Client: The binder covers a helix on the target, the loop that follows it and parts of the nearby strands. The target is an RNA-binding protein from Sphingobacterium, and the binder is a nanobody, numbered sequentially along its chain rather than by an antibody scheme.

Target sequence: MEVDVIEAFWNKFQDQNSEHTQVEIPPSYYFCDNQKDADECAELVQKGIKQATTHSLSGLQINEEKLPAIGDLAIVTGWDGTPKAIIKTIKVEIVQFKDITPEYAFIEGEGDKSLGYWQEVHWAYYTRELSELNLKPTIDMELVCEYFETIWPKI

Starting binder: EVQVVESGGGLVQPGGSLRLSCAASGFSSSIRILGIGWYRQAPGNQHERVAIILRNGATQYPDSVKGRFTISRDNAKNTGYLQMNSLKSEDTAVYYCATTLLDDDLTSEKYWGQGTQVTVSS

Here is the predicted structure of the unmutated complex.
């Protein structure tokens, strides 16, 4: 039997959270651009350790994606599309790469949660993202910091 | 009321050039233009983006126009430009400008102009 695992996951959430019974199923997606990182990020979200994600403003615009908005819901999946958690956006900021703080890196919660790790992995990611435009990341580039909380499963 | 107005279209011979303008107005000084894009639609086709320029000056073009079209912007005038060189008959289309605005609450919206006709024929 083939079952829409995303819909089943959302329905289970709605059954346990009556205030969301009228909410349409939100977008689902995985983080990052490879299986290992996507699955690790999903686990960190499930544990409430990863509480933010950071988009390049250029990437959102080029891909014609909306900026995240406070109150947005999303279903975080693993690389294979298996749903892992539901998150709710609680804050959005636009800052330059150079202005990312150690406190923010800790909130994003990846790796050892240090600013150094954050800068290394995000610089590499944005380098790959911008490569089709023959552009390189810069320390002045604008980033969209999306803060979220894991609302389900409960931690 | 946000307005986006294109101008500069017309009839041109193959190999010729045109410069399109896209002027955005009707918003407060606190609202920022994140990007300006040019799209085209020929009869029977879907919209195709032919250029985009971001606030930081980054640009993108599809292979079909790369090297022939150049997008630029004048932030003081809230105006974008599309320089179209070496025009071909397949460039014949209605060209639309879209501007993406960002308000103080970080809400973004895309606004479209009415379109300007570009016809390339001998």
């Amino acid at each position: 039997m083939e079952v829409d695992v995303i819909e089943a996951f959302w329905n289970k959430f709605q059954d346990q959270n009556s205030e969301h019974t009228q909410v349409e199923i939100p977008p689902s997606y995985y983080f990052c651009d490879n299986q290992k990182d996507a699955d690790e990020c999903a686990e960190l979200v499930q544990k409430g350790i990863k509480q933010a994600t950071t988009h390049s403003l250029s990437g959102l615009q080029i891909n014609e994606e909306k900026l995240p908005a406070i109150g947005d819901l999303a279903i975080v999946t693993g690389w294979d599309g298996t749903p892992k958690a539901i998150i709710k956006t609680i804050k959005v900021e636009i800052v330059q790469f150079k202005d990312i703080t150690p406190e923010y890196a800790f909130i994003e919660g990846e790796g050892d949660k240090s600013l150094g790790y954050w800068q290394e992995v995000h610089w590499a990611y944005y380098t790959r993202e911008l490569s089709e435009l023959n552009l390189k990341p810069t320390i002045d580039m604008e980033l969209v910091c999306e803060y979220f909380e894991t609302i389900w499963p409960k931690i | 009321e946000v307005q986006v107005v294109e101008s500069g279209g017309g009839l041109v011979q193959p190999g010729g050039s045109l410069r399109l303008s896209c002027a955005a107005s009707g918003f407060s000084s606190s609202i920022r233009i994140l990007g300006i894009g040019w799209y085209r639609q020929a009869p029977g086709n879907q919209h195709e983006r032919v250029a985009i320029i971001l606030r930081n000056g980054a640009t993108q073009y599809p292979d079909s126009v790369k090297g022939r079209f150049t997008i630029s912007r004048d932030n003081a005038k809230n105006t974008g430009y599309l320089q179209m060189n070496s025009l071909k008959s397949e460039d014949t289309a209605v060209y639309y400008c879209a501007t993406t605005l960002l308000d103080d609450d970080l809400t973004s919206e895309k606004y479209w102009g009415q379109g300007t006709q570009v016809t390339v024929s001998s």

Consultant: The structures and binding effects we discuss are all model predictions, so experiments might show something different. Each mutant is made from the best design so far, called the reference, and compared with it.

Client: Can the N56->D mutant, in CDR2, out-bind the starting design?

Consultant: No, it is predicted to fall far short. Binder N56 only grazes target S58, yet with aspartate there is no reliable bound arrangement. The two side chains are similar in size, so the new negative charge may be the problem. The starting design remains the reference.

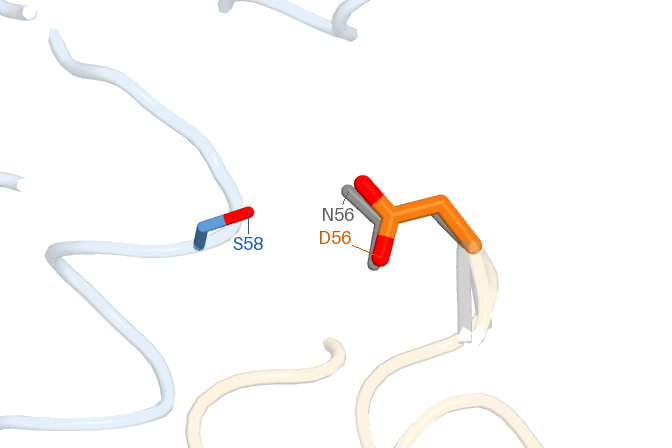
Binder N56->D laid onto the earlier design's pose near target S58, with the old side chain gray, the new one orange and target residues blue. These views use one predicted model apiece and draw its polar contacts as dashes; the text counts only contacts that most of the models share.

Client: Is binding better after S108->V, in CDR3, or not?

Consultant: It is predicted to be worse, so the edit is dropped. Binder S108 lightly touches K66 and L67 in the target's loop, and the valine mutant cannot be placed with confidence. A branched, nonpolar side chain may fit poorly beside the loop's polar backbone.

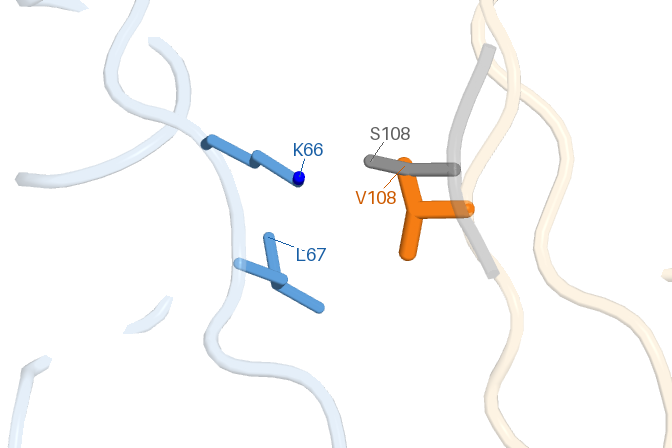
Binder S108->V beside target K66 and L67.

Client: What's the verdict on S108->E?

Consultant: Favourable: predicted binding improves. Where serine only brushes the loop, binder E108 rests against target K66 and hydrogen-bonds to the backbone of target L67. Glutamate's reach probably allows this, and its charge may suit the neighbouring lysine. Binder L102 also gains contact with target L67, while binder L34 loses contact with target L57. This mutant becomes the reference.

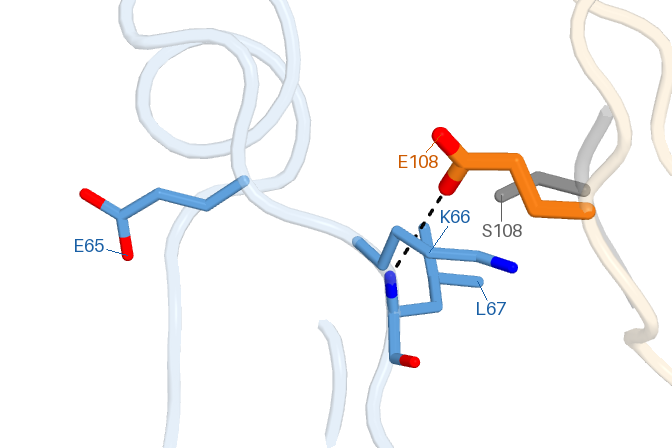
Binder S108->E with target E65, K66 and L67.

Client: Is E108->D likely to make the binder stickier toward the target?

Consultant: No, it is predicted to be far less sticky, with no dependable binding position. Aspartate keeps the charge but is one carbon shorter, so it may be unable to lie along target K66 and reach the L67 backbone. Charge alone seems insufficient, and E108 stays.

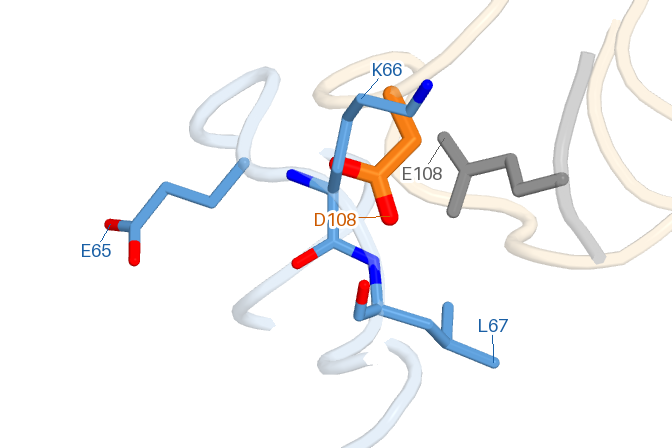
Binder E108->D laid onto the earlier design's pose, with target E65, K66 and L67.

Client: What is the expected affinity change for S30->T, in CDR1?

Consultant: None to speak of is expected. Neither serine nor threonine keeps a steady hold on the target here. Elsewhere, binder Q60 gains a hydrogen bond to the backbone of target L133, and binder K110 loses its salt bridge to target E64. Those shifts may offset each other. The reference keeps S30.

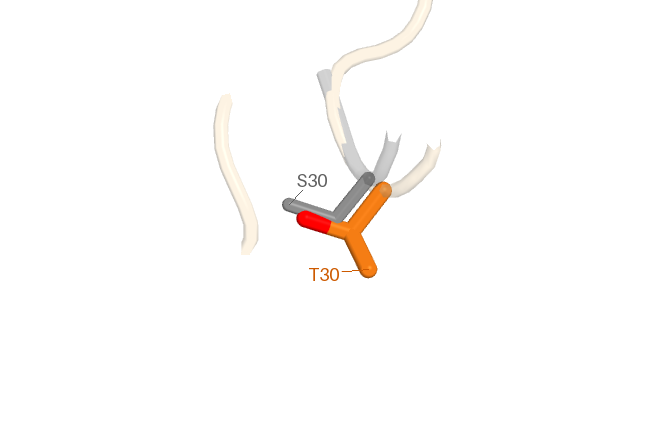
Binder S30->T, with no target residue close enough to be drawn.

Client: Should the L106->G mutant, in CDR3, bind worse than the reference?

Consultant: Yes, far worse by prediction. Binder L106 lies against V92, E93 and I94 on a target strand, and the glycine mutant has no convincing placement. Removing the side chain probably takes away a hydrophobic anchor, and glycine may loosen CDR3 too. We keep the leucine.

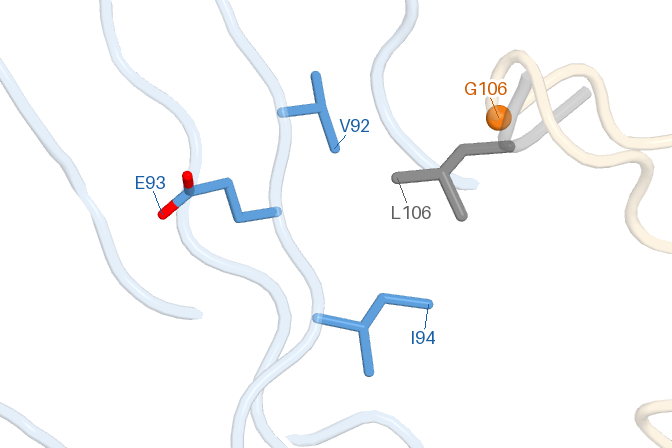
Binder L106->G with target V92, E93 and I94.

Client: Can the E108->N mutant out-bind the reference?

Consultant: No, its computed binding falls short, so E108 stays. Binder N108 keeps the contact with target K66 and the hydrogen bond to the L67 backbone, and also leans on L67. However, binder L102 loses target L67, and binder L106 loses target E93. Those losses or the missing charge could be responsible, since the local contacts alone don't explain the decline.

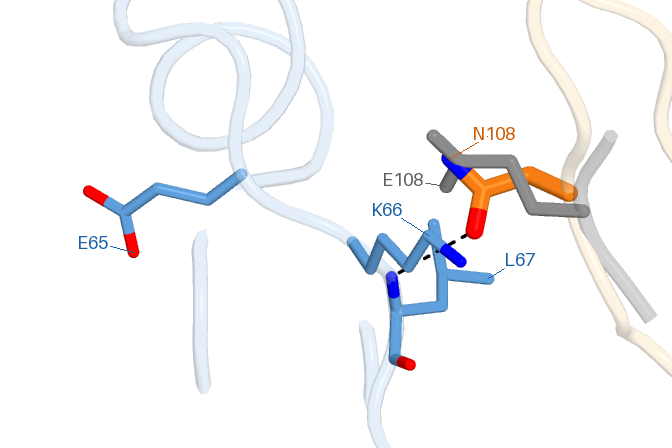
Binder E108->N beside target E65, K66 and L67.

Client: Is binding better after L106->N, or not?

Consultant: Modelled binding is worse, and the edit is set aside. Binder N106 still meets target I94 but gives up V92 and E93, suggesting that a polar amide covers this largely nonpolar patch less well than leucine. Binder L102 also leaves target L67, and binder K110 loses its salt bridge to target E64, although binder L34 regains target L57.

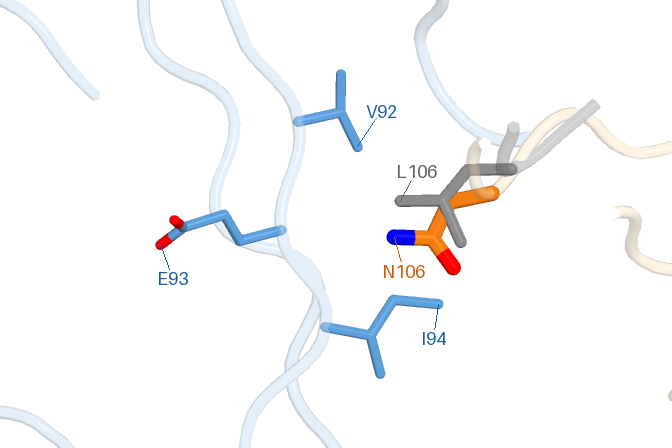
Binder L106->N with target V92, E93 and I94.

Client: What's the verdict on L54->G, in CDR2?

Consultant: Unfavourable, with much weaker predicted binding. Binder L54 nestles against S58, Q61 and I62 on the target's helix. With glycine, no trustworthy complex emerges, plausibly because losing the leucine leaves a gap against that helix. The reference is unchanged.

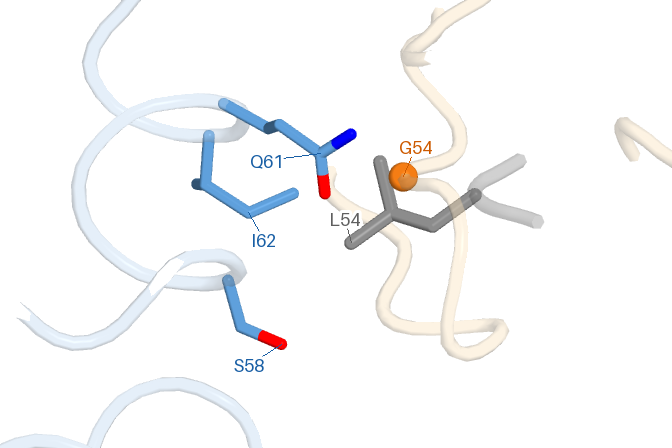
Binder L54->G with target S58, Q61 and I62.

Client: Is I52->S, also in CDR2, likely to make the binder stickier?

Consultant: No, it is expected to be much less sticky, so I52 stays. The isoleucine only skims target Q61, and serine makes no lasting contact, but the wider interface changes. In the binder's framework, Y39 loses its hydrogen bond to target E64, and R49 loses both its salt bridge to E64 and its hydrogen bond to the target I62 backbone. Binder R32, L34 and N56 pick up target I94, L57 and S58 respectively, without making up the loss. I52 may support the shape that lets the framework engage.

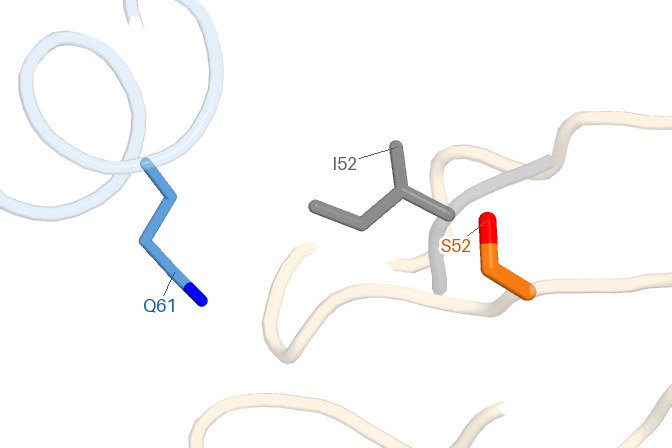
Binder I52->S near target Q61.

Client: What is the expected affinity change for L34->R, in CDR1?

Consultant: A large predicted decrease, so we keep L34. In this reference, binder L34 has a backbone hydrogen bond to target Q61. Arginine could in principle keep such a bond, yet the mutant has no reliable bound position. Its long, charged side chain may be hard to accommodate beside the helix.

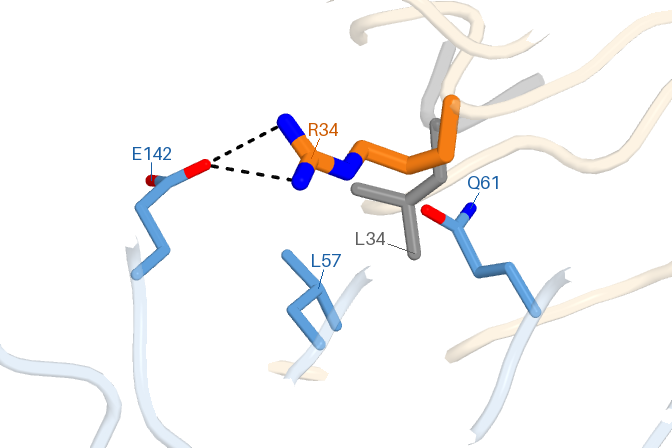
Binder L34->R with target L57, Q61 and E142.

Client: Should the G35->S mutant, next door in CDR1, bind worse than the reference?

Consultant: No, it is predicted to bind better. Binder G35 scarcely reaches target Q61, whereas S35 hydrogen-bonds to it. The backbone hydrogen bond from binder L34 to that glutamine disappears, so Q61 effectively changes partners. A small hydroxyl side chain suits a glutamine amide, which may make the exchange worthwhile. The new reference carries S35 and E108.

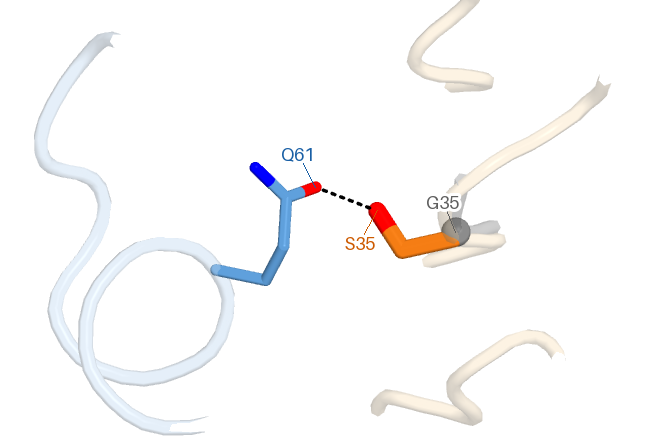
Binder G35->S beside target Q61.

Client: With S35 in place, can L34->R out-bind the reference?

Consultant: No, it again falls far short in the prediction and is dropped. Binder L34 now sits against target L57 and Q61, and the arginine mutant still cannot be positioned confidently. The same result in both backgrounds suggests that this site suits a compact hydrophobic group better than a long, charged one.

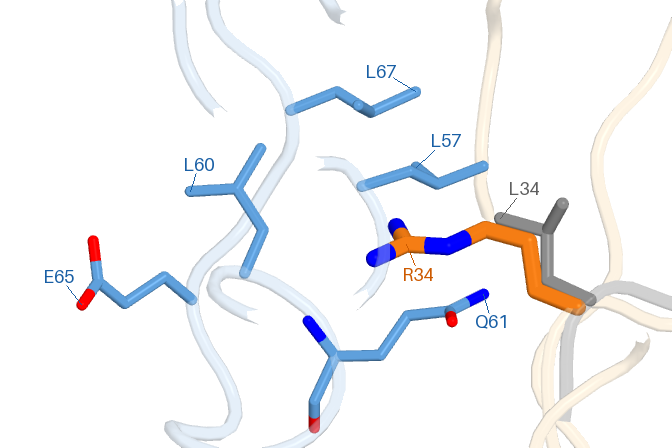
Binder L34->R with target L57, L60, Q61, E65 and L67.

Client: Is binding better after R55->Y, in CDR2, or not?

Consultant: Better, yes, as modelled. Binder R55 forms a salt bridge with target E142. Y55 gives that up, but lies against target L57 and E142 and hydrogen-bonds to the E142 backbone. Meanwhile, binder R32 takes over the salt bridge to E142. The gain probably comes from adding aromatic packing and a hydrogen bond while the target's charge remains paired. Y55 joins the reference.

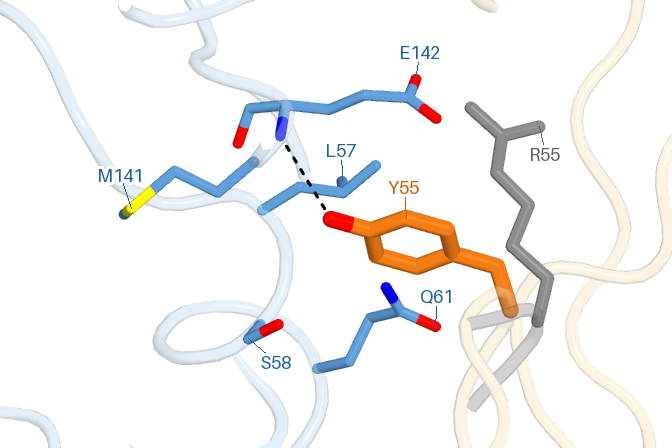
Binder R55->Y with target L57, S58, Q61, M141 and E142.

Client: What's the verdict on T100->V, in CDR3?

Consultant: Neutral, with predicted binding about the same. Binder T100 has no persistent target contact, and the similarly shaped valine only brushes target Q61. That seems too little to matter, and T100 stays.

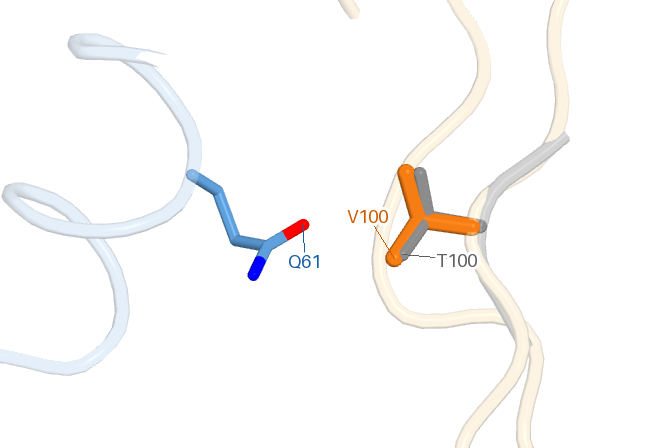
Binder T100->V near target Q61.

Client: Which design comes out best overall?

Consultant: The one carrying G35->S, R55->Y and S108->E. It is predicted to bind far better than the starting design, and its interface is modelled with confidence.

Final binder: EVQVVESGGGLVQPGGSLRLSCAASGFSSSIRILSIGWYRQAPGNQHERVAIILYNGATQYPDSVKGRFTISRDNAKNTGYLQMNSLKSEDTAVYYCATTLLDDDLTEEKYWGQGTQVTVSS

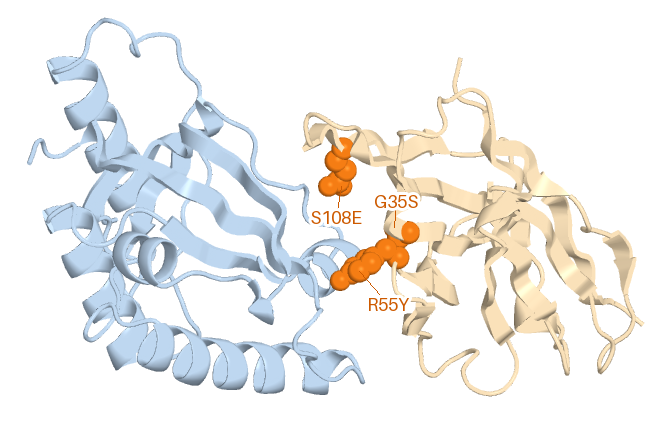
The whole final complex, with the target pale blue, the binder pale orange and the side chains that differ from the start as orange spheres.

Client: So what does this target want from a binder?

Consultant: The predictions favour hydrophobic packing supported by well-placed polar groups. Along the target's helix, that means leucines at binder positions 34 and 54, with a small hydrogen-bonding serine at 35 for target Q61. Tyrosine at binder position 55 spans target L57 and E142, while binder R32 pairs with the E142 charge. The target strand from V92 to I94 favours a substantial nonpolar side chain, such as binder L106.

At the target's loop, glutamate is the best of the residues tried at binder position 108, apparently for both reach and charge, and binder L102 covers target L67. Target E64 is held by a hydrogen bond from binder Y39 and salt bridges from binder R49 and K110.

On the binder, the predictions argue against glycine at 54 or 106, asparagine at 106, arginine at 34, and valine, aspartate or asparagine at 108. They also disfavour serine at 52 and aspartate at 56, so a residue that hardly touches the target is not necessarily free to change. The conservative edits at 30 and 100 are tolerated but bring no predicted gain.